# Mutating a minibinder against a Bacteroidales GIY-YIG nuclease family protein

Target sequence: MKVYSLIFKGYWRDENRSGIPSVSGIYLVYRCKYNPDSDTVSLIEILYIGQAQNLNERHINHERRSDFLRQCKAGETLCYSVAEVNSPDLNVVENALIFAQKPPLNDKYKDGFNYDASEFHLEGRCNLMKHTDFTIK

Starting 84-residue binder: MKLTDEIKKKLIYLKDRFAEAAKNKDLKDARYFLYKLEDLFDKLRAEAESEEEKQKVILFQVKLYRLTKDKLNPYPDQIPRFKQ

The site spanned target strands and neighbouring loops. The binder's second helix met target Lys9, Ser38 and Asp39, its third lay across target Ile7, Glu123 and Asp133, and its tail ran past target Tyr11 and Val41. All structures and binding effects here were computed, not measured. Each round mutated the template, meaning the best design so far.

1. R66K+Q78F. Arg66 hydrogen-bonded to target His121 and paired with target Glu123 and Asp133, while Gln78 rested on target Tyr11 and Leu43. Predicted affinity rose, making this the template. Lys66 kept both salt bridges, and Phe78 added target Asn127 to its contacts. The ring may have suited this partly hydrophobic patch, though neither mutation was tested alone.

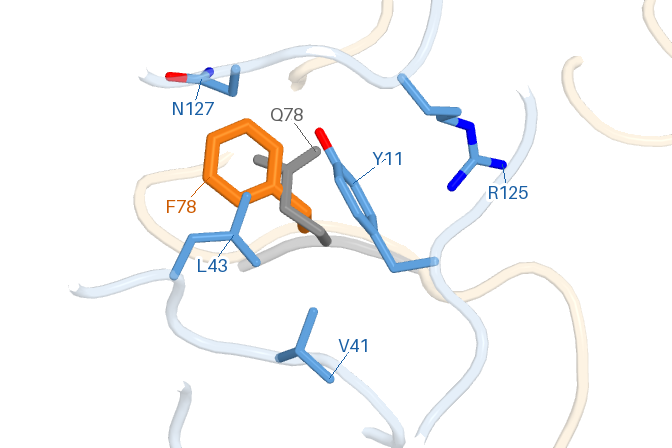
Q78F, with the old side chain gray, the new one orange, and target residues including Tyr11, Leu43 and Asn127 blue. Throughout, dashed lines are the polar contacts of just the one model drawn; the text follows the consensus of the predictions, so the two can differ.

2. E38D+R81K. Glu38 formed a salt bridge with target Arg125, and Arg81 shared a backbone hydrogen bond with target Tyr11. Predicted affinity fell sharply. Both interactions survived, but Lys81 sat near target Lys9, and binder Leu27 and Phe78 lost some packing. Charge repulsion may have contributed.

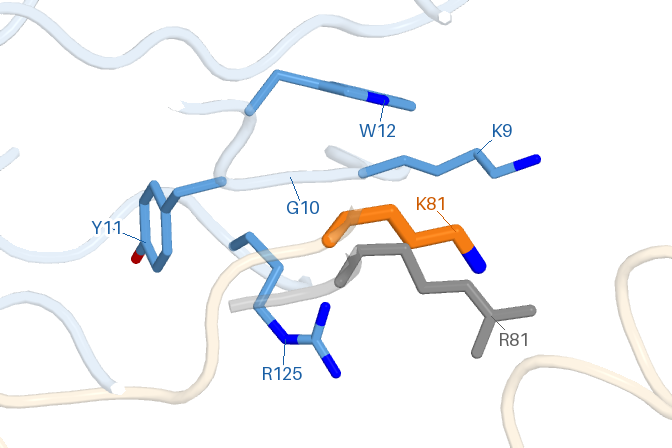
R81K beside target Lys9, Tyr11 and Trp12.

3. E47D+R81K. Glu47 had no stable target partner, while Arg81 made its backbone bond to target Tyr11. The variant underperformed in silico. Neither new residue held a target contact, so losing that bond was a possible cause.

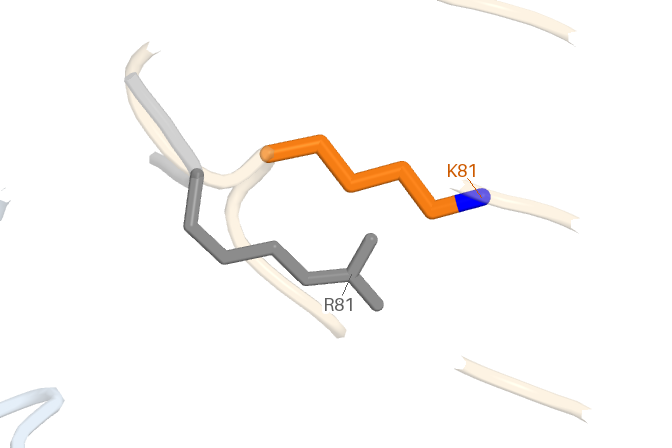
R81K, with the old binder overlaid on the new pose and no target residue close enough to draw.

4. E38K+P80I. Glu38 paired with target Arg125, and Pro80 lay against target Asp39 and Thr40. This design was predicted to bind far worse. No reliable complex emerged, but turning a salt bridge into two facing positive charges was a plausible reason.

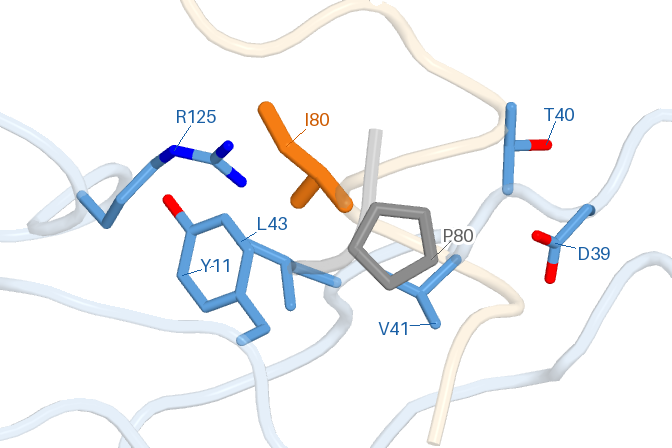
P80I overlaid on the template's pose, near target Asp39 and Thr40.

5. D42Y+Q84Y. Asp42 formed a salt bridge with target Lys9, whereas Gln84 only grazed target Asn16. Predicted affinity decreased steeply, and the binder's placement became uncertain. Tyrosine could not replace the aspartate's charge, which may have mattered more than the change at the tail's tip.

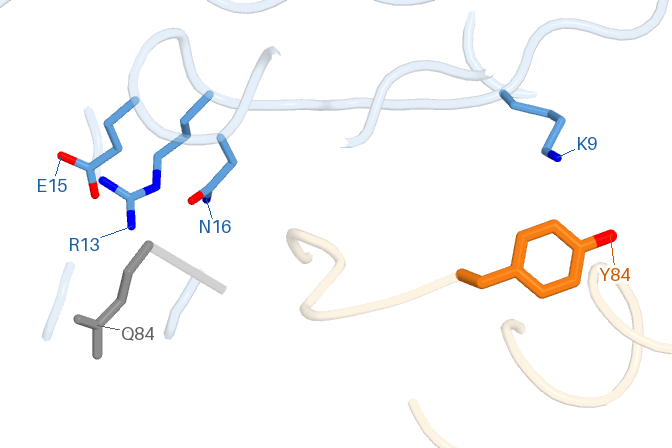
Q84Y on the template's pose, near target Arg13, Glu15 and Asn16.

6. L27R+R31K. Leu27 touched target Ser38 and Thr40. Arg31 bonded to the backbone of target Ser38 and Asp39 and paired with the latter's carboxylate. Predicted affinity fell. Lys31 kept only the salt bridge, and Arg27 lost target Thr40. Lysine probably could not reproduce arginine's spread of hydrogen bonds.

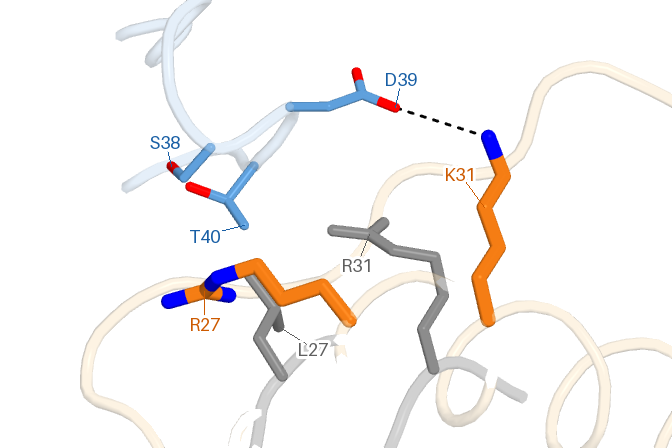
L27R+R31K beside target Ser38, Asp39 and Thr40.

7. E38K+E51D. Glu38 paired with target Arg125, and Glu51 hydrogen-bonded to target Asn86. The pair underperformed badly in silico, with no dependable binding geometry. As in round 4, charge reversal was the likely suspect, though shortening residue 51 could also have hurt.

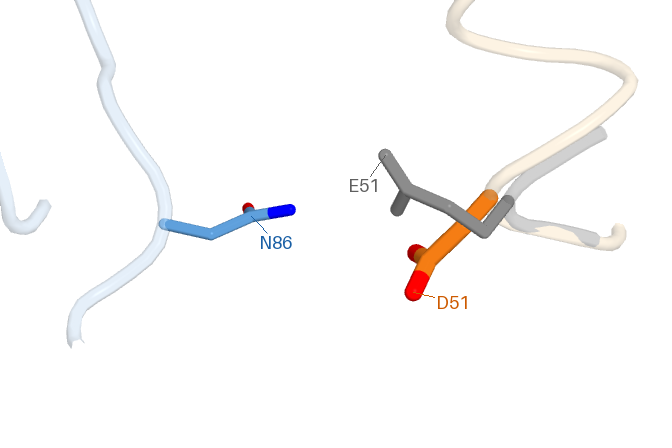
E51D on the template's pose, beside target Asn86.

8. L27H+Y65N+L72Y+I79Q. Leu27 touched target Ser38 and Thr40, Tyr65 covered target Glu123 and Gly124, and Ile79's backbone bonded to target Arg125. Leu72 had no lasting contact. Predicted affinity fell a long way, and the binder could not be placed with confidence. Trading packing side chains for polar ones may have weakened several patches at once.

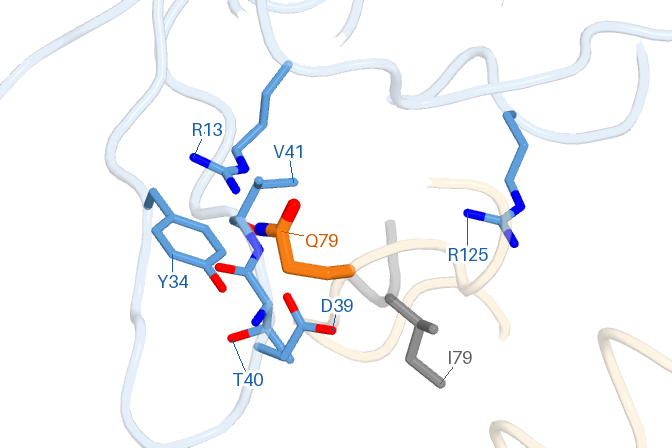
I79Q on the template's pose, near target Asp39, Val41 and Arg125.

9. L72G+Q84F. Leu72 lacked a consistent target partner, and Gln84 brushed target Asn16. The variant was predicted to bind much worse. Neither replacement engaged the target, while contacts elsewhere rearranged, with binder Phe78 leaving target Tyr11. Glycine may have loosened the helix leading into the tail.

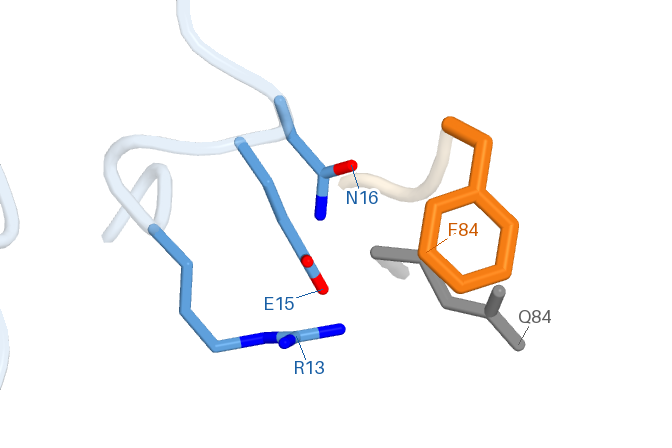
Q84F near target Arg13, Glu15 and Asn16, with the old binder overlaid on the new pose.

10. R45K+K69R+P74K+R81K. Arg45 sat near the like-charged target Lys9, Arg81 bonded to target Tyr11's backbone, and Lys69 and Pro74 had no persistent contacts. Predicted affinity increased, and all four mutations entered the template. Arg69 now bridged target Glu123 and Asp133, Lys45 skimmed target Ile7, and Lys74 and Lys81 stayed free. The new salt bridges and reduced repulsion probably outweighed losses elsewhere, including binder Arg31's salt bridge.

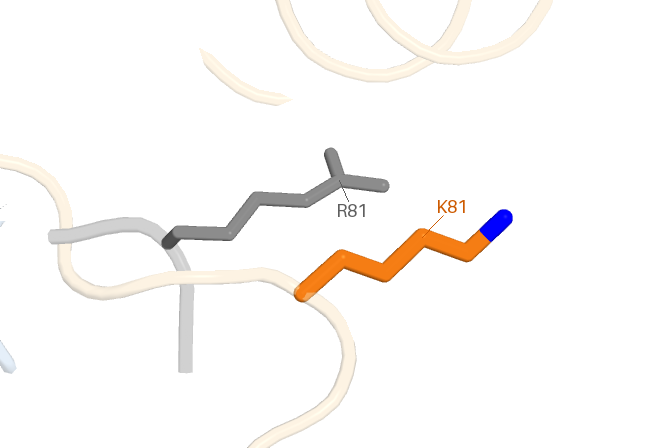
R81K, with the old binder overlaid on the new pose and no target residue within drawing range.

11. R31Y+E38R+I58L+Y65F. Arg31 bonded to the backbone of target Ser38 and Asp39, and Glu38 paired with target Arg125. Ile58 grazed target Ser5 and Ile7, while Tyr65 covered target Glu123 and Gly124. Predicted affinity decreased greatly, leaving no trustworthy pose. A positive residue 38 again fitted the repulsion explanation, although removing Arg31 offered another.

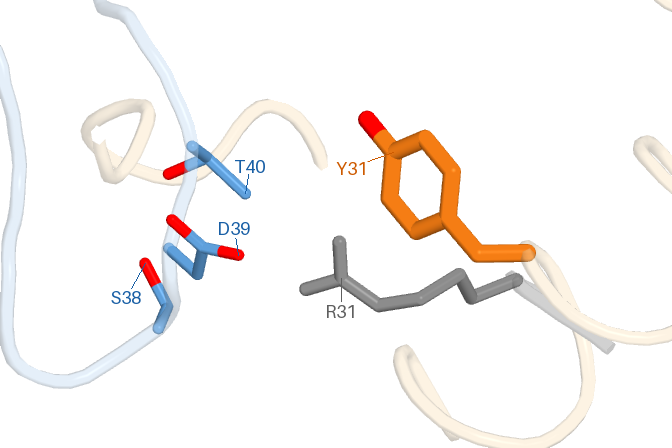
R31Y on the template's pose, beside target Ser38, Asp39 and Thr40.

12. K66R+R69G. Lys66 paired with target Asp133, and Arg69 with both target Glu123 and Asp133. This combination heavily underperformed in silico. Arg66 reached both acids and target His121, but Gly69 held nothing. The extra contacts apparently could not offset losing Arg69 and putting flexible glycine into a helix.

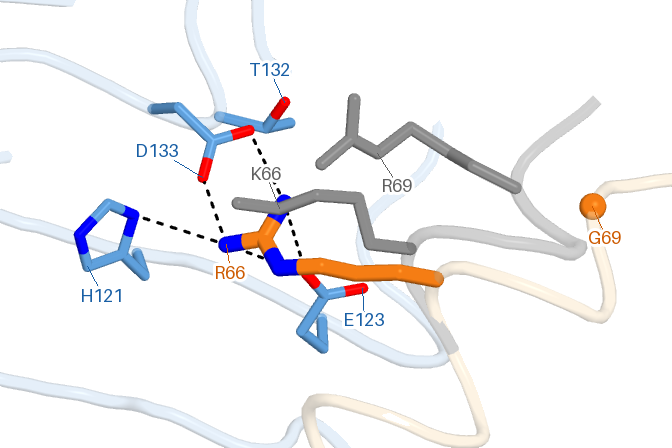
K66R+R69G facing target His121, Glu123 and Asp133.

13. E38D+D77V. Glu38 paired with target Arg125, while Asp77 only skimmed the patch around target Tyr11, Val41 and Leu43. The design was predicted to bind better and became the template. Val77 nestled against all three and formed a backbone hydrogen bond with target Val41. Asp38 kept its salt bridge, and binder Leu34 gained packing against target Arg125. Matching a hydrophobic patch with valine seemed the likeliest benefit, though it was not isolated.

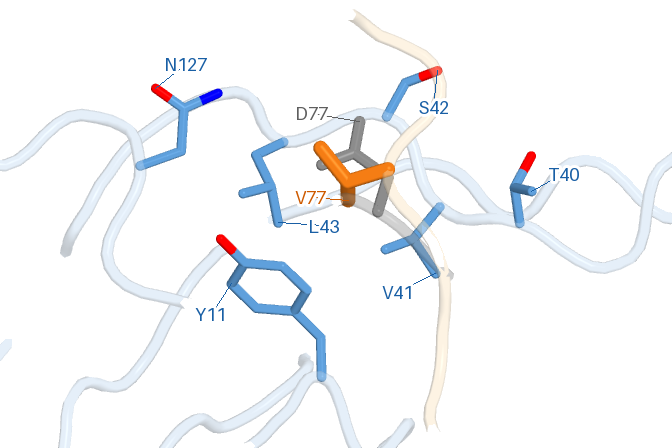
D77V beside target Tyr11, Val41 and Leu43.

14. Q61W+K66R. Gln61 rested on target Ile7, and Lys66 touched target Glu123 while pairing with target Asp133. Predicted affinity fell steeply. Trp61 still met target Ile7 and Arg66 bridged both acids, although binder Leu27 left target Ser38. These contacts did not explain so large a drop.

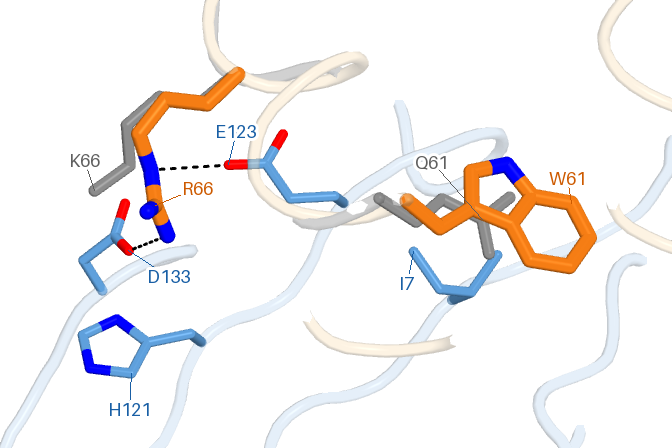
Q61W+K66R near target Ile7, Glu123 and Asp133.

15. R31S+L34Y. Arg31 bonded to the backbone of target Ser38 and Asp39, and Leu34 leaned on target Arg125. A large decrease in predicted affinity followed. Ser31 lost those bonds, presumably being too short. Tyr34 still touched target Arg125, but binder Asp38's salt bridge disappeared, perhaps crowded out by the ring.

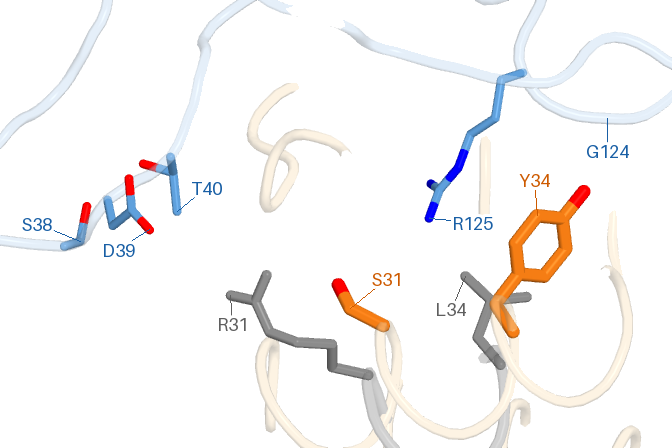
R31S+L34Y near target Ser38, Asp39 and Arg125.

16. R69G+N73D+V77D+F78R. Arg69 engaged target Glu123, Thr132 and Asp133, and Asn73 held target Asn127. Val77 covered target Tyr11, Val41 and Leu43, while Phe78 touched target Thr40. The variant was predicted to bind far worse. The pose shifted: Gly69 lost its partners, Asp73 and Arg78 made only glancing contacts, and Asp77 moved toward target Trp12 and Arg13. Removing salt bridges and hydrophobic packing together probably unseated the binder.

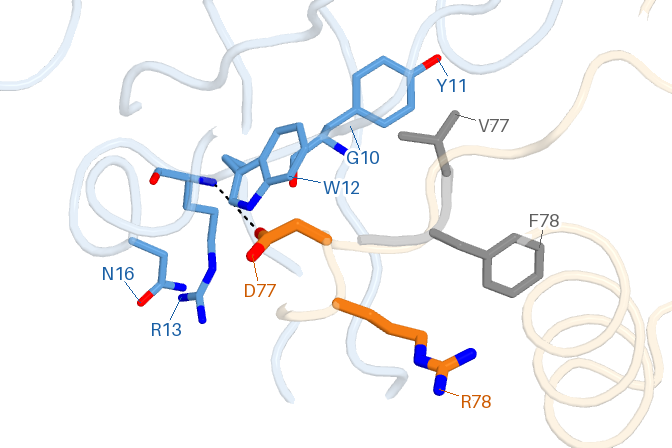
V77D+F78R near target Tyr11, Trp12 and Arg13, with the old binder overlaid on the new pose.

The best design came from round 13 and far outperformed the start in silico. It carried E38D+R45K+R66K+K69R+P74K+D77V+Q78F+R81K, and its interface was modelled with confidence.

Final sequence: MKLTDEIKKKLIYLKDRFAEAAKNKDLKDARYFLYKLDDLFDKLKAEAESEEEKQKVILFQVKLYKLTRDKLNKYPVFIPKFKQ

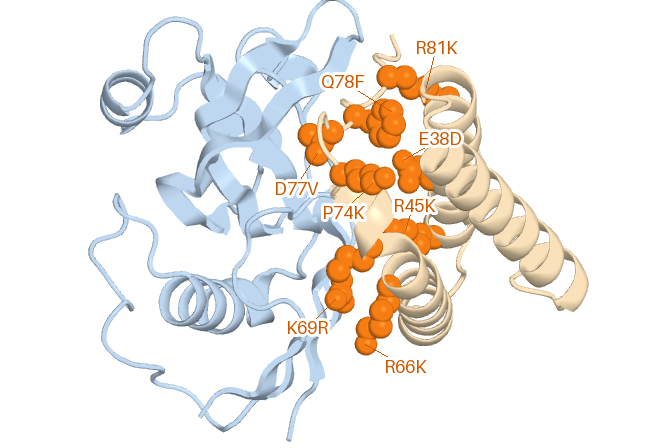
The final complex, with the target pale blue, the binder pale orange and mutated side chains as orange spheres.

On the binder's third helix, the predictions favored Lys66 and Arg69 facing target Glu123 and Asp133, with Gln61, Val62 and Tyr65 packing alongside. On the second, they favored Arg31 for backbone hydrogen bonds, Leu34 and an acidic residue 38 against target Arg125, and Asp42 opposite target Lys9. In the tail, they favored hydrophobic side chains, with Val77 on target Tyr11, Val41 and Leu43, and Phe78 next to it on target Thr40.

The predictions argued against a positive charge at binder position 38, glycine at 69 or 72, replacing Arg31, and charging the pair at 77 and 78. Bulky aromatics at 34 or 61 and a return to Arg66 also accompanied large predicted losses. Since every round combined mutations, these preferences remained inferences: E38D and R81K each appeared in both improved and poorer designs.